Designing a nanobody against holo-[acyl-carrier-protein] synthase

The nanobody covers a patch of Planctomycetota holo-[acyl-carrier-protein] synthase where aromatic side chains and arginines from several helices lie beside a glycine-containing loop. All structures and outcomes here are computed, so every statement about binding is a prediction from a modeled interface.

Target sequence: MSEIIGVGAEITECLRVARMIDRYGEQFVDRVFTKEEVRFCRDRKFPSRHFAAHWAAKQAVLRALGLSWGRGINWRDMEIRSNGSGGWTVALRGAVRDHVEQIGATRILVAMAHCRTYATGYATALGARSNDD

Starting nanobody: QVQLVESGGALVQPGGSLRLSCAASGFDIRVAIVRWYRQAPGKEREWVAGMMFMMDMTSYEDSVKGRFTISRDDARNTVYLQMNSLKPEDTAVYYCNVLAEGEYWGQGTQVTVSS

Co-folded model of the target and the binder:
């Protein structure tokens, strides 16, 4: 059975993210989100809510991994992906992936949700089994 | 081109204070992530603090929380690291690092905490 290495959660106001997009445009969007995430969010009825949810999910992933966003983390090294069935996964690269390997995490579970006002993200980092796997 | 110039490093006694500056040119710190790293003799470079201006966020390494404060002056395109209650283990070369369109480093400024 898998062992929980960490859990993370984040709540973000949708309006905060909307204001960043309005004020900074592509300077903000391209710093934080991958091209695929931008395409996905902009194709939604309420793009800023989806951007906020993706932001919250990335924060939750970092918290689950015991990482700070300021420790040489490139936000685009985490890519939140729809699995086509209403669920979410995260693809990792760069320093985040190296850290995941160092701590023995083998799977990261991601969830997110939003309403008009708030977006949330949750993540659970799972490691190797504790017995003689 | 992108340039980062650190200044403010000095020799101080334990318990003293210093303020480091990182003056940036060639990009706008308002759209960047600015970080401070340090490297003590014989040790690997370690992250100290970070600021993401757009989200008004700061973060600190545990051993400096409550003693170091990162701040900025947008008009001067400059980031500061206020270091209080300095200890001998804070002795290091301090580097400013910027993540914007790419990743850039300054040349470093020496901080020495010694009797």
């Amino acid at each position: 059975m898998s062992e929980i290495i960490g859990v993370g959660a984040e709540i973000t106001e949708c309006l905060r993210v909307a204001r960043m997009i309005d004020r900074y445009g592509e300077q903000f969007v391209d710093r934080v989100f991958t091209k695929e995430e931008v395409r996905f969010c902009r194709d939604r009825k309420f793009p800023s809510r989806h951007f906020a949810a993706h932001w919250a999910a990335k924060q939750a992933v970092l918290r689950a991994l015991g990482l700070s966003w300021g420790r040489g983390i490139n936000w685009r090294d985490m890519e939140i992906r729809s699995n086509g069935s209403g669920g979410w996964t995260v693809a990792l690269r760069g320093a985040v992936r190296d850290h995941v390997e160092q701590i023995g995490a083998t799977r990261i579970l991601v969830a997110m949700a939003h309403c008009r006002t708030y977006a949330t993200g949750y993540a659970t980092a799972l490691g190797a089994r504790s017995n003689d796997d | 081109q992108v340039q980062l110039v650190e200044s403010g490093g000095a020799l101080v006694q334990p318990g003293g204070s210093l303020r480091l500056s990182c003056a940036a040119s060639g990009f706008d710190i308002r759209v960047a992530i600015v970080r401070w790293y340090r490297q003590a003799p014989g040790k690997e470079r370690e992250w100290v603090a970070g600021m993401m201006f757009m989200m008004d966020m700061t973060s600190y390494e545990d051993s400096v929380k409550g003693r170091f404060t990162i701040s900025r002056d947008d008009a001067r395109n400059t980031v500061y690291l206020q270091m209080n209650s300095l200890k001998p283990e804070d002795t290091a070369v301090y580097y400013c690092n910027v993540l914007a369109e790419g990743e850039y480093w300054g040349q470093g400024t020496q901080v020495t905490v010694s009797s």

Residues are numbered sequentially along each chain, not by an antibody scheme. Each mutant is made from the current lead, initially the starting nanobody, and compared with it.

1. In the binder's CDR2, S59 hydrogen-bonds to target S68 and rests against target W69. What does S59Y do? The mutant is less likely to bind, by the model, and is set aside. It has no reliable pose from which to read contacts, but a tyrosine ring may need more room than this spot beside the target loop offers.

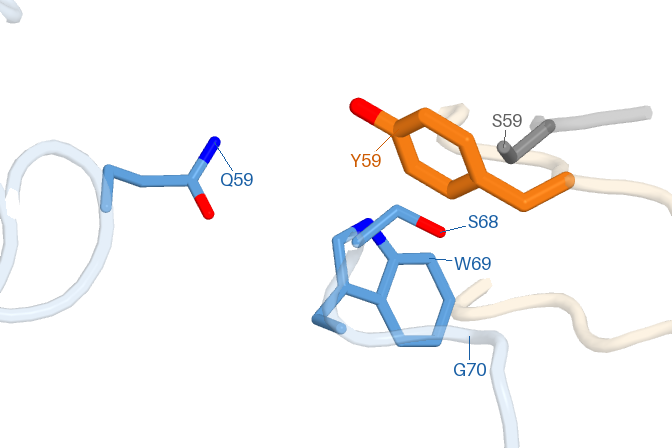
S59Y near target S68, W69 and G70, with the old side chain in gray, the new one in orange and target residues in blue. These views use one predicted model apiece and draw its polar contacts as dashes; the description keeps to bonds found in a majority of the models.

2. How does S59R fare, replacing the same serine and its contacts with target S68 and W69? Predicted binding is weaker, so serine stays. Again the model cannot place the binder with confidence. Arginine and tyrosine differ in chemistry but are both much larger than serine, which suggests that size is the difficulty.

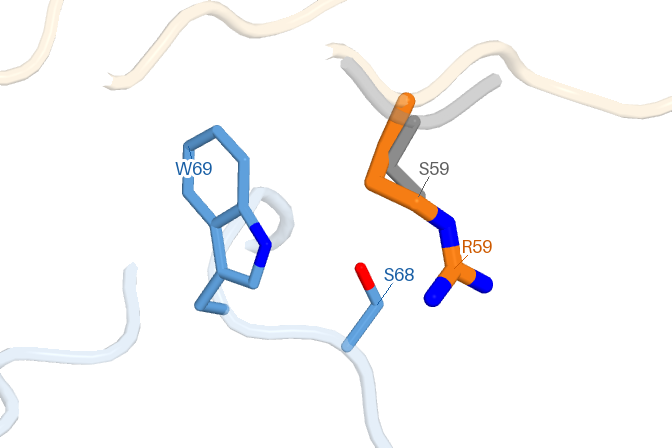
S59R beside target S68 and W69.

3. In CDR2, binder M51 only grazes target W69, while M57 lies against target W55 and W69. What follows from M51I together with M57W? By the model, this mutant is less likely to bind, and both methionines remain. Its pose is uncertain. A rigid indole might fit the two tryptophans less well than flexible methionine, but the effects of the two changes cannot be separated.

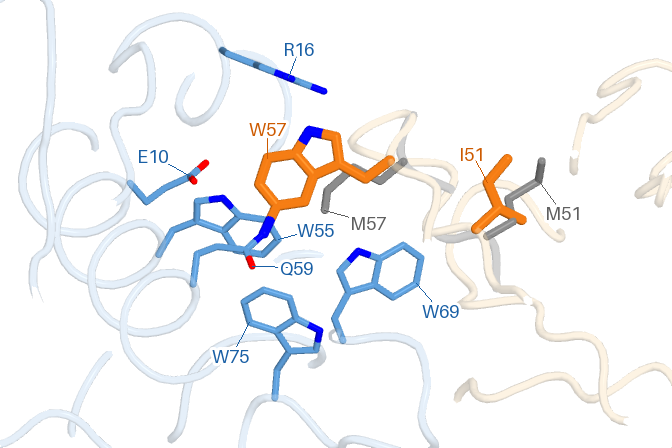
M51I and M57W, with target residues including W55, W69 and W75.

4. Binder M52, also in CDR2, touches target W55 and W69 too. What is the effect of M52I? It gives weaker predicted binding and is dropped. No dependable pose emerges. Isoleucine is hydrophobic like methionine, but it is shorter and branches near the backbone, so it may not reach the target's rings.

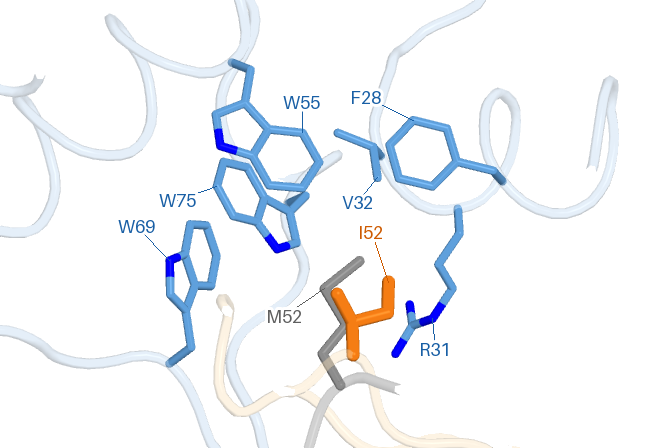
M52I with target F28, R31, V32, W55, W69 and W75.

5. What if M52F puts a ring in place of that methionine against target W55 and W69? Predicted binding is stronger, and this mutant becomes the current lead. F52 keeps both tryptophan contacts and adds target F28, R31, V32 and W75, while binder I33 gains contact with target R31. The phenyl ring seems to fill a largely aromatic pocket that methionine occupied only in part.

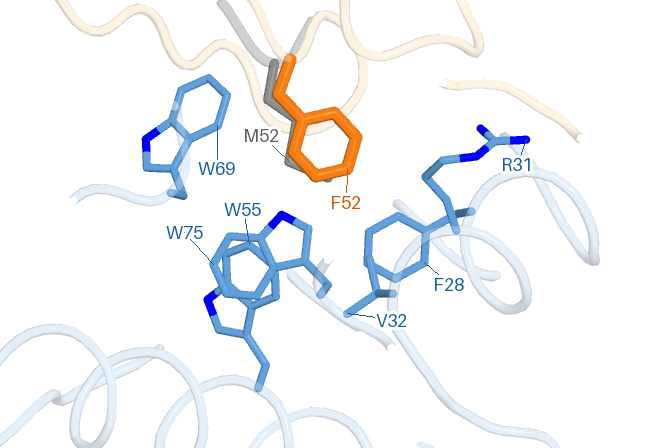
M52F among target F28, R31, V32, W55, W69 and W75.

6. Binder G50 in CDR2 just brushes target W69, and S59 still meets target S68 and W69. How does the pairing of G50F and S59F turn out? The mutant is far less likely to bind, by the model, and neither change is kept. There is no trustworthy pose. Two rings replacing tiny residues could crowd the target loop, though either might be responsible.

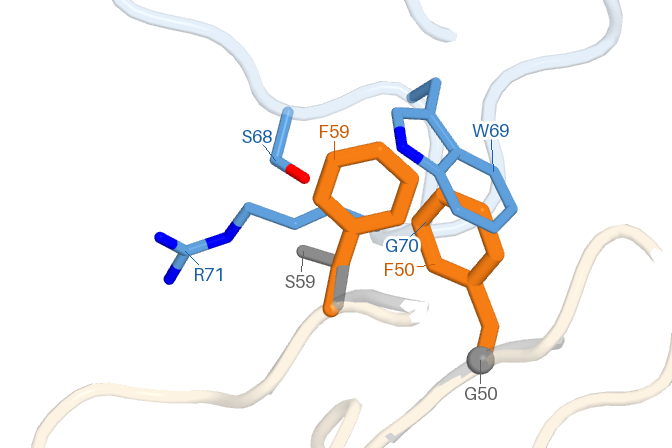
G50F and S59F near target S68, W69, G70 and R71, with the mutant laid onto the earlier design's pose.

7. In CDR3, binder L99 sits against target R31 and N74. What comes of L99Q? Predicted binding is much stronger, making this the current lead. Q99 itself only skims target R31, I73 and N74. Elsewhere, binder R35 gains hydrogen bonds to the backbone of target W69 and G70, and binder V31 gains contact with target Y24, while binder Y37 loses its bond to the backbone of target G72. Glutamine may suit these polar surroundings and let the loop settle against R35, since its own contacts do not explain the gain.

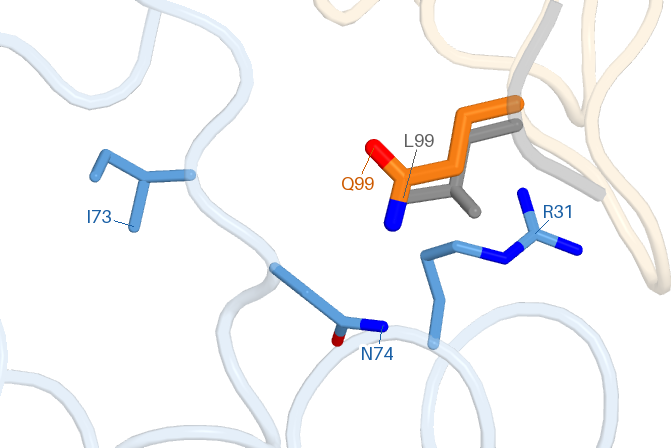
L99Q beside target R31, I73 and N74.

8. Binder S59 has its hydrogen bond to target S68 and its contact with W69, and A100 in CDR3 hardly reaches target R31. What happens with S59A plus A100L? The model rates the mutant more likely to bind, and both changes enter the current lead. A59 gives up the hydrogen bond but stays against W69. L100 packs against target R31, and binder Q99 now rests on target N74. Leucine plausibly covers the arginine's hydrocarbon stem while alanine keeps position 59 compact, but neither can be credited alone.

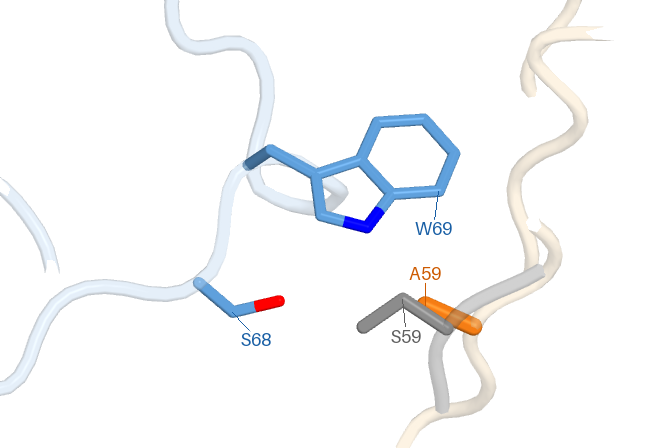
S59A next to target S68 and W69.

9. Binder R35 in CDR1 hydrogen-bonds to the backbone of target W69, G70 and I73 and lies against G72, while L100 touches target R31. What do R35G and L100D do together? Predicted binding is weaker, and the current lead stands. D100 forms a salt bridge with target R31 and a backbone hydrogen bond to target R76, but G35 has no lasting contact, and binder W47 loses its bond to the backbone of target G70. The looser hold on the loop probably outweighs the new charge pair, although aspartate is not tested alone.

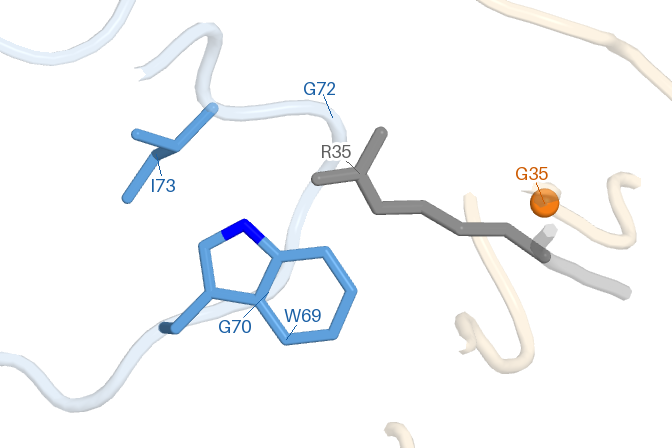
R35G with target W69, G70, G72 and I73.

10. Binder A59 touches target W69. How does A59F compare? This mutant is much less likely to bind, by the model, so alanine stays. F59 contacts both W69 and G70, and binder I33 reaches target W75, but binder F52 loses target R31. As with tyrosine and arginine here, the likely trouble is bulk, which may nudge the binder out of its fit.

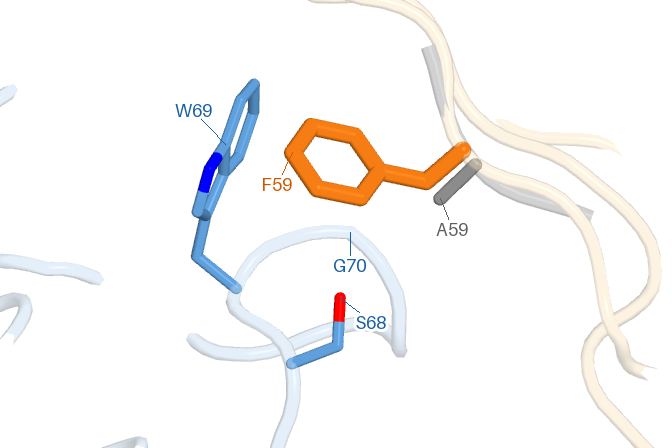
A59F beside target S68, W69 and G70.

11. In the current lead, binder F52 contacts target R31, V32, W55, W69 and W75. What does F52W bring? Predicted binding is far weaker, and phenylalanine is retained. W52 touches the same residues, and binder M55 gains target M20, but binder M54 and L100 both lose target R31. The larger indole may overfill the pocket and displace its neighbors.

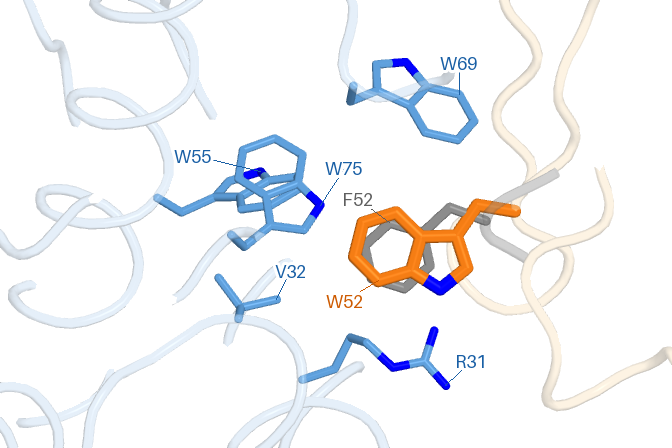
F52W among target R31, V32, W55, W69 and W75.

12. Binder D56 in CDR2 makes only glancing contact with target R16. What is the result of D56S? Predicted binding is essentially unchanged, and the current lead keeps aspartate. S56 is just as marginal to R16, suggesting that the negative charge contributes little.

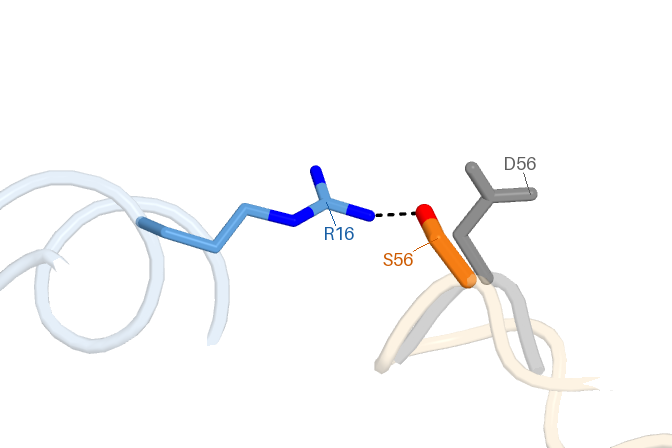
D56S near target R16.

13. Binder R35 bonds to the backbone of target W69, G70 and I73 and touches G72. What happens when R35K exchanges one positive residue for another? By the model, the mutant is far less likely to bind, and it is discarded. K35 retains only the bond to I73. New contacts from binder M54 to target Q27 and binder M55 to target M20 do not compensate. Arginine's broad guanidinium group can bond to several backbone carbonyls at once, a role that lysine apparently cannot fill and glycine cannot offer at all.

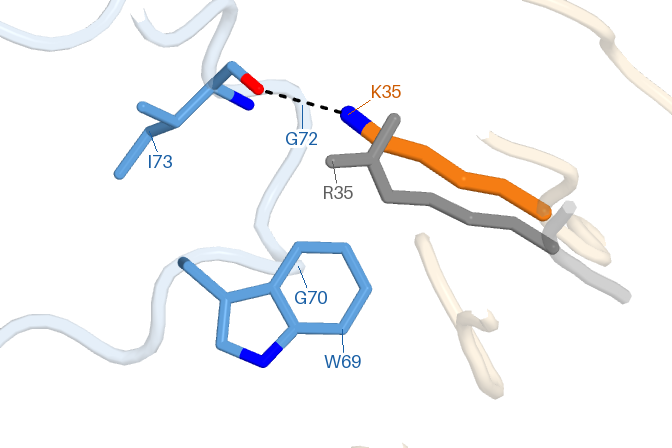
R35K with target W69, G70, G72 and I73.

14. What about D56R, which reverses the charge of the binder aspartate that grazes target R16? The mutant is about as likely to bind as the current lead, by the model, and is not adopted. R56 also scarcely meets R16. With negative, neutral and positive residues performing alike, this position probably lies outside the working interface.

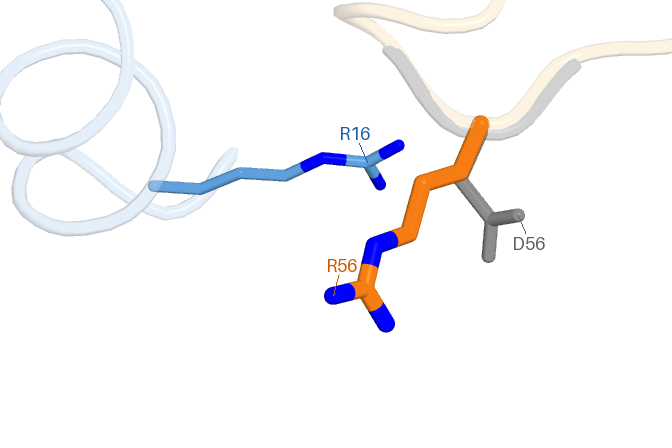
D56R near target R16.

15. Binder G50 lightly touches target W69, and M57 rests on target W55 and W69. How do G50M and M57T fare together? Predicted binding is much weaker, so both are dropped. M50 meets target W69 and G70, but T57 holds no steady contact. Binder F52 loses W55 and W69, and binder I33 trades W69 for target W75. Crowding at 50, a shorter reach at 57, or both may disturb the packing around the tryptophans.

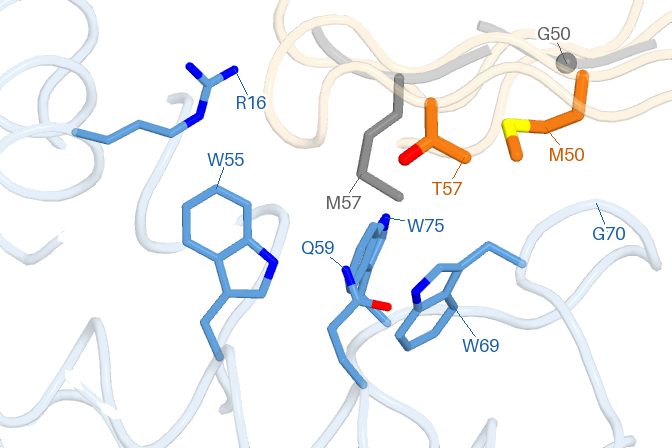
G50M and M57T, with target residues including W55, W69, G70 and W75.

16. In CDR1, binder V31 lies against target Y24 and Q27 and makes a backbone hydrogen bond to target R31. What does V31A do? The model finds the mutant less likely to bind, and valine stays. A31 keeps Q27 and the hydrogen bond but loses Y24. Binder F52, M54 and M55 each gain a contact, and binder R30 no longer sits near the like-charged target R23, yet this is not enough. Valine's methyl groups probably matter for covering the tyrosine ring.

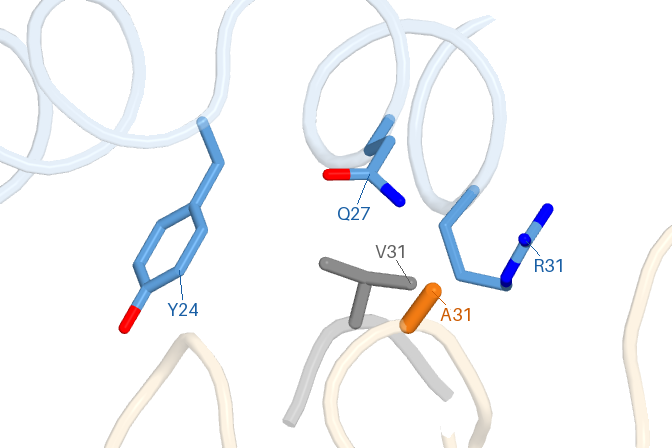
V31A beside target Y24, Q27 and R31.

17. Binder A59 rests on target W69, and L100 on target R31. What follows when A59F is combined with L100T? Predicted binding is far weaker, leaving the current lead in place. The pose is too uncertain to show contacts. A59F alone already carries a large penalty, so threonine's part is unknown.

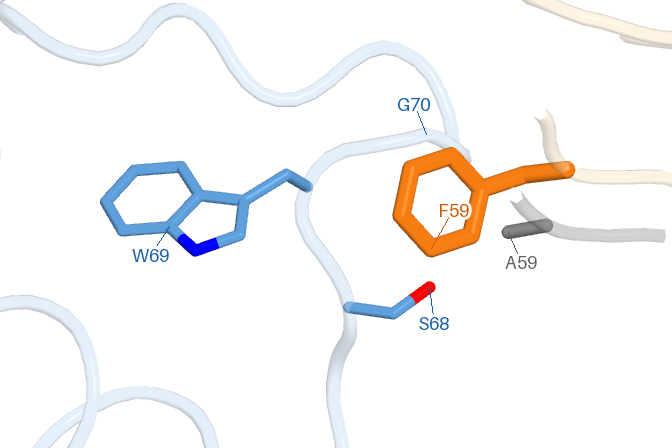
A59F with target S68, W69 and G70.

The best design overall is mutant 8, which carries M52F, S59A, L99Q and A100L. Its modeled interface is confident, and its predicted binding is much stronger than that of the starting nanobody.

Final nanobody: QVQLVESGGALVQPGGSLRLSCAASGFDIRVAIVRWYRQAPGKEREWVAGMFFMMDMTAYEDSVKGRFTISRDDARNTVYLQMNSLKPEDTAVYYCNVQLEGEYWGQGTQVTVSS

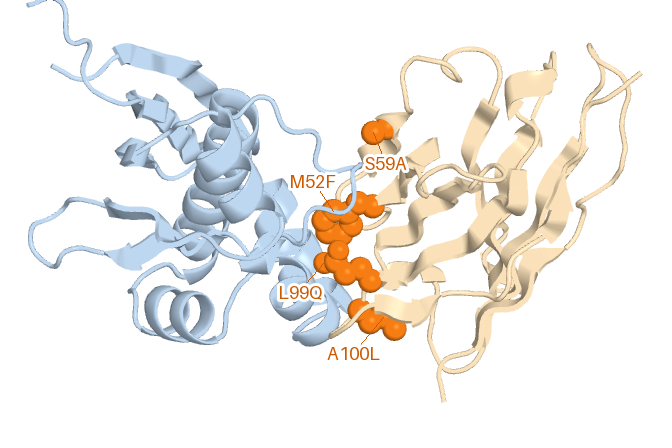
The final complex, with the target in pale blue, the binder in pale orange and side chains that differ from the start as orange spheres.

For the target's aromatic pocket, the predictions favor phenylalanine at binder position 52, ahead of methionine, isoleucine or tryptophan. Binder M54, M55 and M57 extend the hydrophobic packing over target Y24, F28, W55 and W69, though none is varied alone. Valine at binder position 31 covers Y24 and is preferred to alanine.

Along the target loop from W69 to I73, the predictions favor arginine at binder position 35 for its backbone hydrogen bonds, with binder W47 alongside. Near target R31 and N74, they favor polar glutamine at binder position 99. Leucine at 100 and alanine at 59 are supported as a pair, while position 56 tolerates either charge.

The predictions argue against bulky residues at binder position 59 and against losing R35, even to lysine. They also disfavor enlarging G50, although that is tested only alongside other changes. On this surface, a new contact appears to help only when the pocket packing and the hold on the loop are preserved.